The binder covered a largely helical surface of a lantibiotic-modifying protein from Streptococcus. Leucine, isoleucine and aromatic side chains made much of this surface hydrophobic, with polar and charged groups among them. The binder was a 65-residue minibinder that laid two helices against it.

Target sequence, possibly a single domain of the protein: MTIRTTHTYEYQYSLLFGDAGYLWLLLHLFSISKNQYYLQLANVTAKKLIENYDTLEEIDFALGKSGVLLPLIKYYQFTNDNTLKTFIHNSIWGNLSLFPTKRYSQRKHFRL

Starting binder sequence: MKELIRMFLLNLYDYDEEMKIRKQKMAKKVAKTNPEKAEEYATIAAMYQMYMDMLLNLLDDLDNQ

Computed backbone of the complex, before any changes:
């Protein structure tokens, strides 16, 4: 992938240019400071990402769905929120069907 | 849930590693004829390495509960 200048609002939810990266930062700041303000901002940001997840067309790490799921997984590890658990479970399942990697052939853990 | 997340993170790691290697090869291919483009590809490869490091941190978190 070639680095190309893009408007941040075009990839406003992405890990590289948007809210997913912001969420990752907020969770880091919370982990080192224990300041609940960062966790409150993280909650707002996570809800925004969840609400807009299905509008993402890219599947990759930097710009797309896979990158958005990473900070959400980290946020779930902090909160154990059951709604977030359900969203992550469903989204991982959907994302695994989009990756062209050999490890997809090891999906015997997912019965249909 | 823990095992589903682990499988997802490992798949992403393999994908990012493949992308890193691909960009490293692209950088090598143009290094003599277009060194500015070669450096661009090397920067992208470094970004994929950073993503792989993030994934390893998450995998460590899962393993340490």
């Amino acid at each position: 992938m070639t680095i190309r200048t893009t408007h941040t609002y075009e990839y406003q939810y992405s890990l590289l240019f948007g809210d997913a990266g912001y969420l990752w930062l907020l969770l880091h700041l919370f982990s080192i400071s224990k300041n609940q303000y960062y966790l409150q901002l993280a909650n707002v940001t996570a809800k925004k990402l969840i609400e807009n997840y299905d509008t993402l067309e890219e599947i990759d790490f930097a710009l797309g769905k896979s990158g958005v799921l990473l900070p959400l997984i980290k946020y779930y590890q902090f909160t154990n929120d059951n709604t977030l658990k359900t969203f992550i479970h469903n989204s991982i399942w959907g994302n695994l069907s989009l990756f062209p990697t050999k490890r997809y052939s090891q999906r015997k853990h997912f019965r249909l | 849930m823990k095992e589903l997340i682990r499988m997802f993170l490992l798949n992403l790691y393999d994908y990012d590693e493949e992308m890193k290697i691909r960009k490293q090869k692209m950088a090598k291919k143009v290094a003599k004829t277009n060194p500015e483009k070669a450096e661009e590809y090397a920067t992208i490869a470094a970004m994929y390495q950073m993503y792989m490091d993030m994934l390893l941190n998450l995998l460590d978190d899962l393993d340490n509960q």

All structures and outcomes here were computed predictions, and none was measured experimentally. Each trial made one or more substitutions in the template, meaning the best design up to that point.

## Trial 1: K37->E and T43->L

K37->E and T43->L, both in binder helix 2, came out level with the starting design in the prediction. Neither position held a steady contact with the target before or after, which probably explained why a reversed charge and an added hydrophobic group mattered so little. The starting design remained the template.

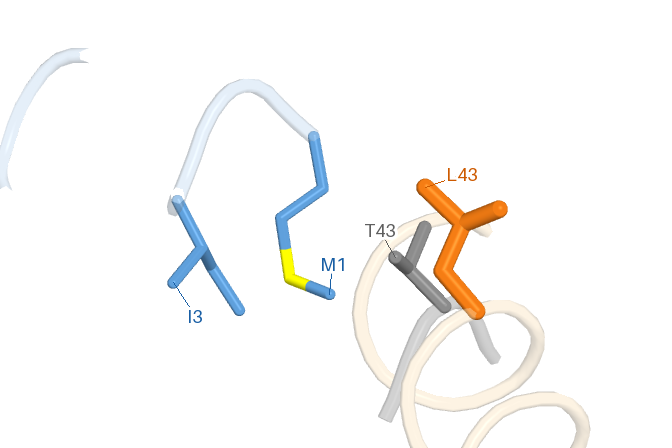
T43->L near target M1 and I3, with the old side chain gray, the new one orange and target residues blue. These views use one predicted model apiece and draw its polar contacts as dashes; the text counts only contacts that most of the models share.

## Trial 2: D61->Y

With D61->Y in helix 2, the prediction was about even, and the template stayed. The aspartate had formed a salt bridge with target K74. Tyrosine instead lay against target Q77 and F78 and hydrogen-bonded to the Q77 backbone. The binder shifted, gaining contacts from I5 to target Y76 and from the L58 backbone to target Q77, while binder L12 left target F99. These gains and losses may have cancelled.

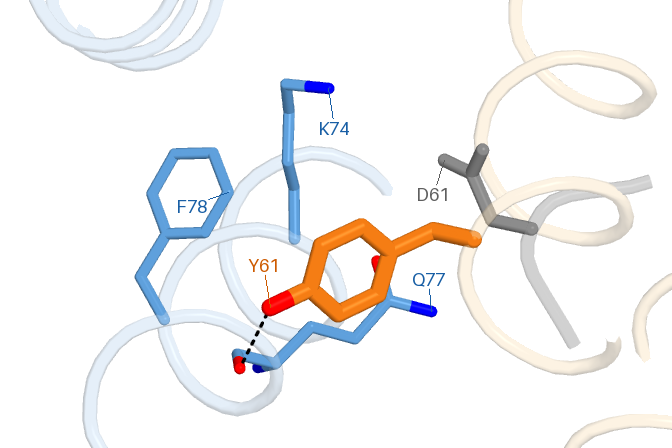
D61->Y with target K74, Q77 and F78.

## Trial 3: L12->I

The helix 1 substitution L12->I finished neither ahead nor behind and was not kept. Leucine had rested against target F61, S66 and F99. Isoleucine is equally large but branches nearer the backbone. The variant could not be placed reliably, so whether it preserved those contacts was unknown.

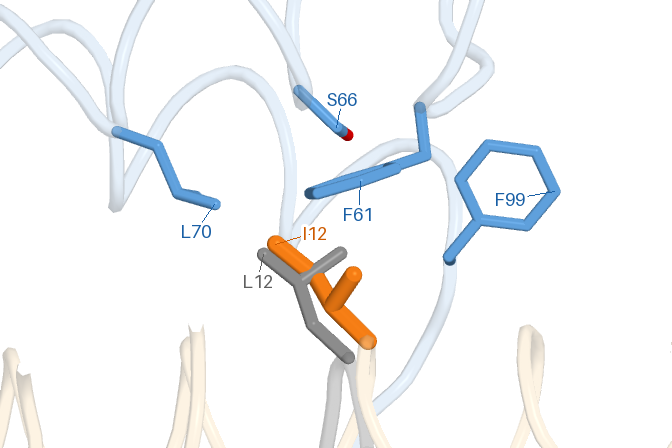
L12->I with target F61, S66, L70 and F99.

## Trial 4: M7->S

M7->S, in helix 1, came out ahead in the prediction and entered the template. Methionine had leaned on F110 in a target loop, whereas the small, polar serine had no lasting partner. That contact was apparently dispensable, although its loss did not explain the gain.

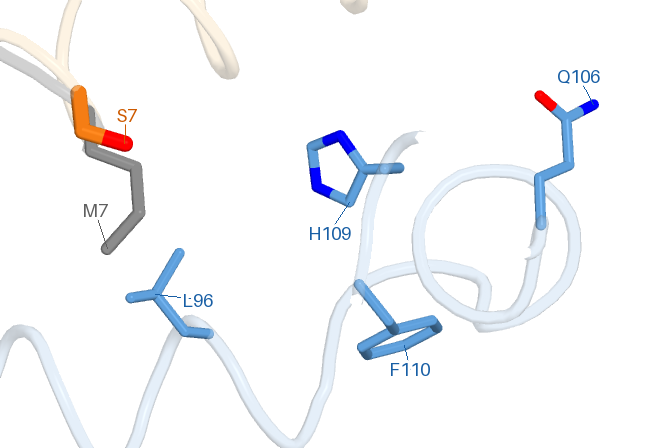
M7->S with target L96, Q106, H109 and F110.

## Trial 5: I5->Y and Q65->I

Combining I5->Y in helix 1 with Q65->I at the C-terminus put the design far behind, and both were dropped. Binder I5 had sat against target I73 and Y76, while binder Q65 only grazed target Q77. The variant had no dependable placement. A bulky ring may have fitted poorly at position 5, but the effects of the two substitutions could not be separated.

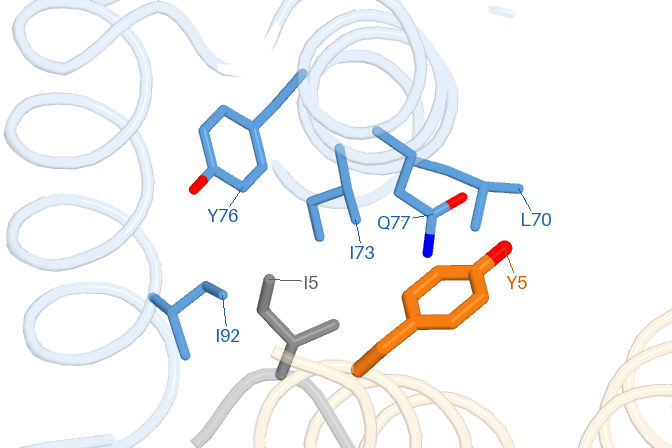
I5->Y with target L70, I73, Y76, Q77 and I92.

## Trial 6: N57->Y

N57->Y, in helix 2, fell behind in the prediction, leaving the template unchanged. Asparagine had hydrogen-bonded to target K74. The variant's position on the target was uncertain, but a large aromatic group plausibly suited the charged lysine less well than a compact amide.

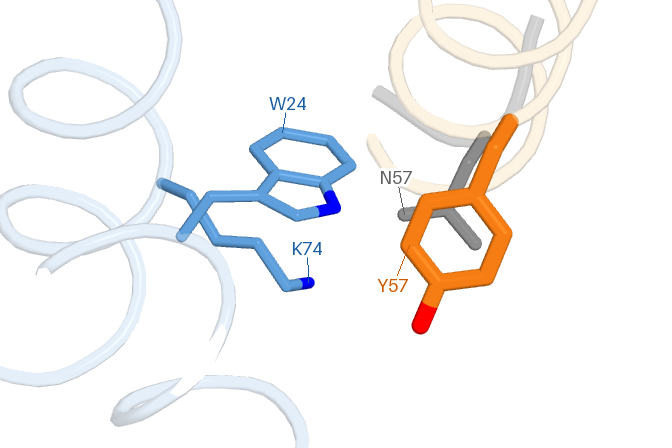
N57->Y with target W24 and K74.

## Trial 7: Y51->L and N57->E

Together, Y51->L and N57->E in helix 2 moved the design ahead, and both were carried forward. Leucine kept the tyrosine's contacts with target L15, F61 and A62. Glutamate replaced the hydrogen bond to target K74 with a salt bridge and also lay against target W24. Elsewhere, target F61 gained binder Y15 as a partner and lost binder L55.

Charge pairing offered a reason why glutamate might suit position 57 better than asparagine or tyrosine, though either substitution could have supplied the gain.

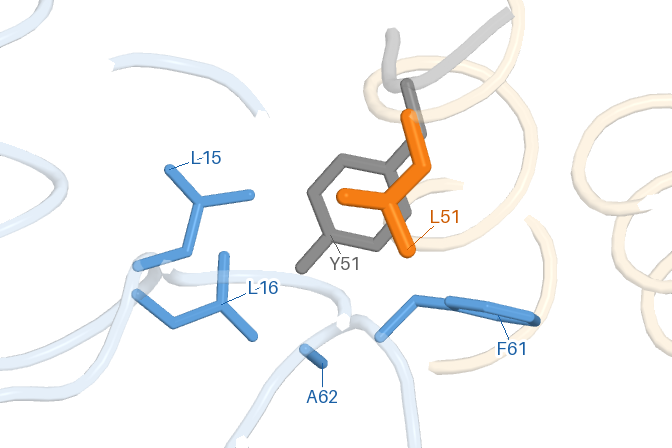
Y51->L with target L15, L16, F61 and A62.

## Trial 8: L55->S

The prediction placed L55->S, in helix 2, ahead, making this variant the template. Leucine had packed against target L70, which serine only brushed. The binder shifted, bringing its N11, L12 and M47 onto target F99, L70 and L63, respectively. Binder D16 and L51 left target F61, and binder M54 left target L15. The smaller side chain may have let the helices settle more favorably, with binder L12 taking up the packing on target L70.

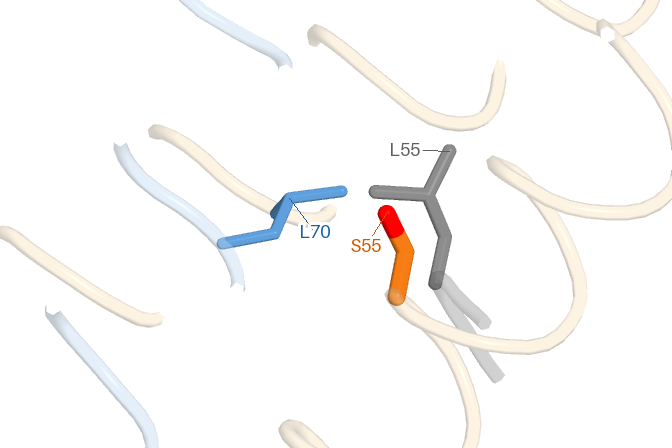
L55->S with target L70.

## Trial 9: A27->Q and E40->M

A27->Q in helix 1, paired with E40->M in helix 2, came out behind and was set aside. Neither position touched the target consistently in either design. Binder Y15 and M54 gained contacts with target F99 and L15, while binder Y48 and L51 lost theirs with target A62 and L63. These indirect changes gave no clear explanation.

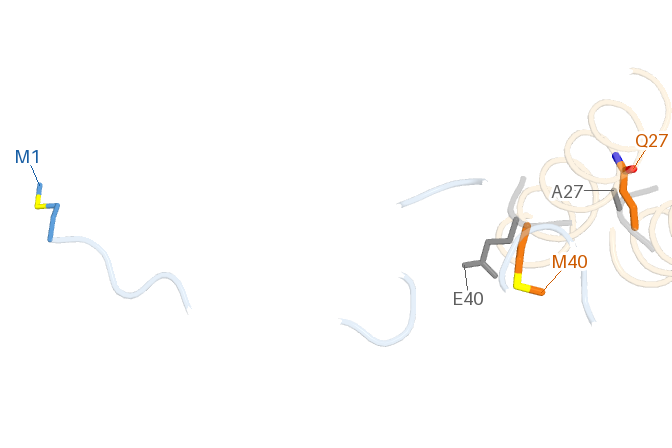
E40->M and A27->Q with target M1.

## Trial 10: M54->E and L58->A

The helix 2 pair M54->E and L58->A landed far behind in the prediction and was discarded. Both original side chains had covered target W24 and L70, with binder L58 also reaching target I73 and K74. No reliable arrangement emerged for the variant. Placing a charge on this hydrophobic patch while shortening the leucine probably disrupted its packing, though each substitution's share was unknown.

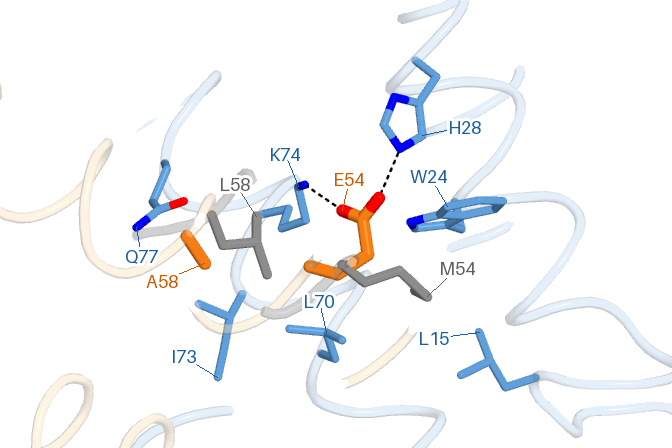
M54->E and L58->A with target L15, W24, H28, L70, I73, K74 and Q77.

## Trial 11: D61->H

D61->H, in helix 2, roughly tied with the template and was not adopted. Histidine gave up the salt bridge to target K74 and rested on target Q77. Binder L51 gained target L70, while binder M47, M50 and E57 lost contacts with target L63, L16 and H28, respectively. As with tyrosine earlier, the result suggested that position 61 could do without its salt bridge.

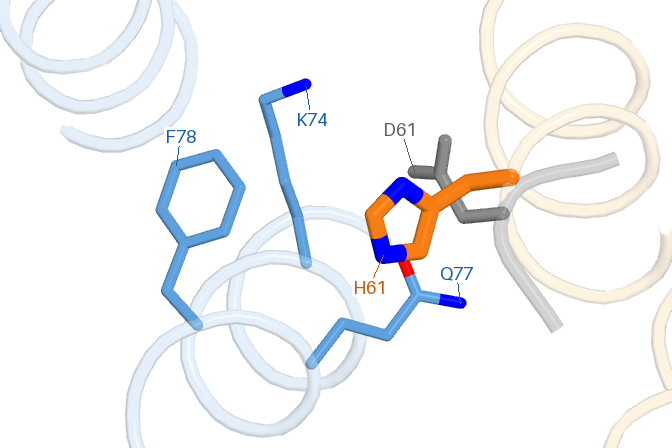
D61->H with target K74, Q77 and F78.

## Trial 12: F8->L

After F8->L in helix 1, the design came out far behind, so phenylalanine stayed. Its ring had spanned target S66, L69, I73, I92 and F99, of which leucine reached only L69 and I92. The binder moved, separating its L12 from target L70 and its E57 from target H28. New contacts, including a salt bridge from binder E18 to target R107, did not compensate. This site seemed to need the breadth of a ring as well as hydrophobicity.

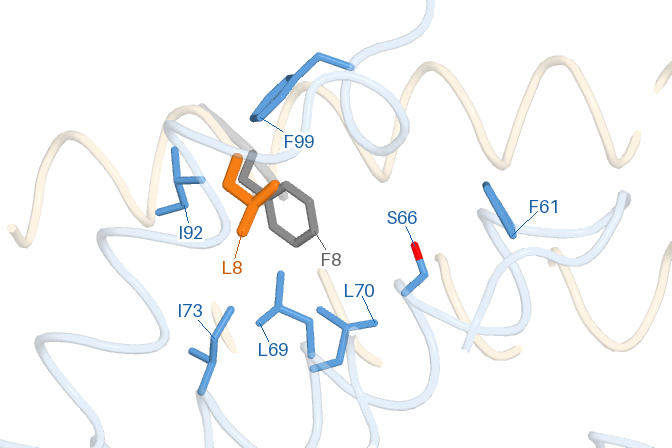
F8->L with target F61, S66, L69, L70, I73, I92 and F99.

## Trial 13: D16->R

The charge reversal D16->R, in helix 1, finished behind in the prediction and was not retained. Aspartate had lightly touched target A62, and arginine skimmed target S66, G67 and L70. Binder N11 traded target F99 for Y104, and binder L51 lost target L63. A long, positive side chain may have been awkward beside this uncharged stretch of target helix.

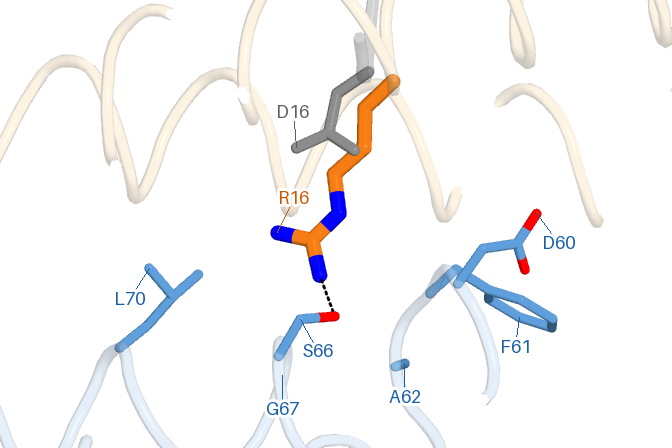
D16->R with target D60, F61, A62, S66, G67 and L70.

## Trial 14: L58->Y

L58->Y, in helix 2, left the design far behind, and the template stood. Leucine had nestled among target W24, L70, I73 and K74. The variant could not be positioned with confidence, but tyrosine was plausibly too large and rigid for that space.

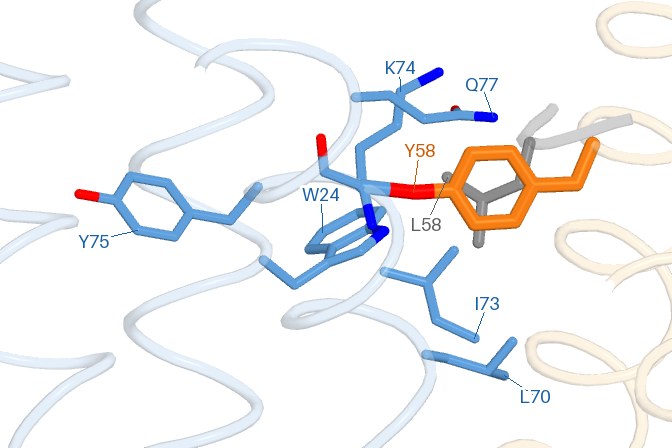
L58->Y with target W24, L70, I73, K74, Y75 and Q77.

## Trial 15: L9->M

The prediction put L9->M, in helix 1, far behind, and leucine was kept. It had only grazed target L70, whereas methionine packed against that residue. Binder M50 and M54 also gained target L15, while binder E57 lost its hydrogen bond to target H28. That bond had also disappeared in trial 11 without penalty, so the contacts did not account for such a large drop.

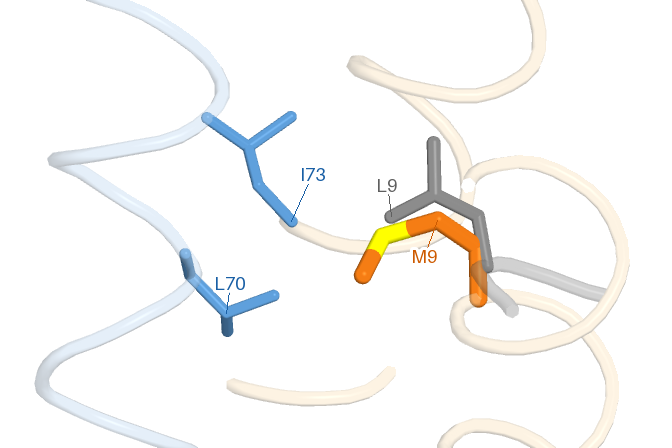
L9->M with target L70 and I73.

## Trial 16: E40->Q and L58->R

With E40->Q and L58->R in helix 2, the variant came out far behind and was dropped. Binder E40 had lacked a steady partner, while binder L58 had occupied the patch formed by target W24, L70, I73 and K74. The new complex was too uncertain to interpret. Arginine may have brought an unfavorable charge to a hydrophobic site beside a lysine. This fitted the other results at position 58, although the substitution was not tested alone.

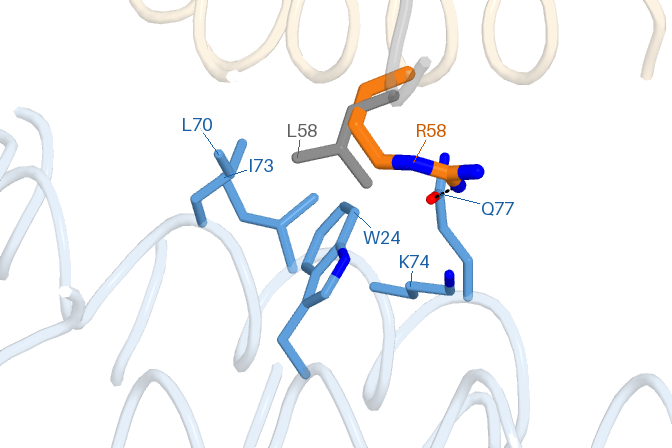
L58->R with target W24, L70, I73, K74 and Q77.

## Trial 17: L10->F and D14->E

L10->F and D14->E, both in helix 1, came out ahead in the prediction and joined the template. Leucine had rested on target F110, while phenylalanine only brushed target S105 and F110. Aspartate had scarcely reached target R111, while the longer glutamate lay against target Y104. Binder Y15 gained target D60 and F99, and binder Y48 lost target A62. A better fit along the target's loops may have helped, but neither substitution could be credited alone.

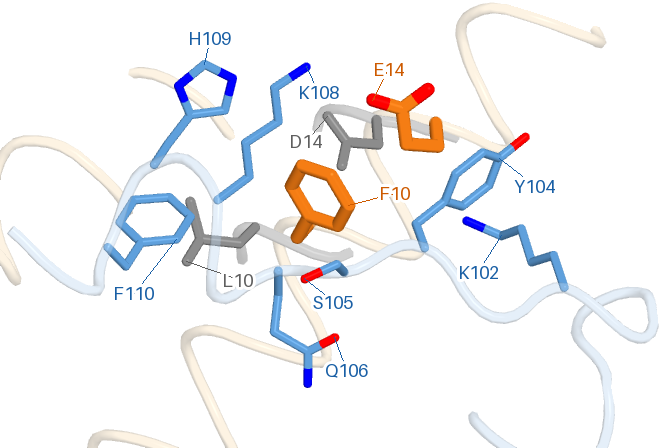
D14->E and L10->F with target K102, Y104, S105, Q106, K108, H109 and F110.

## The resulting design

The trial 17 variant was the best overall and came out far ahead of the starting design in the prediction. It carried M7->S, L10->F, D14->E, Y51->L, L55->S and N57->E, and its interface was modelled with confidence.

Final binder sequence: MKELIRSFLFNLYEYDEEMKIRKQKMAKKVAKTNPEKAEEYATIAAMYQMLMDMSLELLDDLDNQ

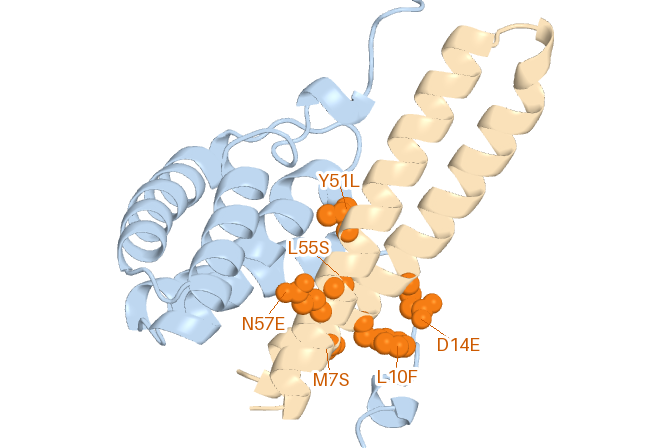
The whole final complex, with the target pale blue, the binder pale orange and side chains that differ from the start as orange spheres.

## What the target wanted from a binder

The predictions favored well-fitted hydrophobic side chains on both binder helices. On helix 1, the aromatic F8 reached from target S66, L69 and I73 across to I92 and F99, flanked by the aliphatic binder residues L4, I5 and L12. On helix 2, M54 and L58 covered target W24 and L70, while binder M47 and L51 met target L63.

Polar contacts bordered this core in the best design. Binder Y15 and Y48 hydrogen-bonded to target D60, and the acidic binder E57 paired with target K74 and H28. Small serines were favored over the original hydrophobic residues at binder positions 7 and 55, and binder F10 and E14 were favored as a pair. Binder position 61 tolerated aspartate, tyrosine or histidine.

The predictions argued against shrinking binder F8 to leucine, or placing methionine at position 9, arginine at 16, or tyrosine at 57 or 58. Tyrosine at 5, glutamate at 54, and alanine or arginine at 58 also looked worth avoiding, though each appeared only alongside another substitution. Overall, the predictions favored keeping binder F8 and L58 in place, and side chains that suited their sites over ones that merely added contacts.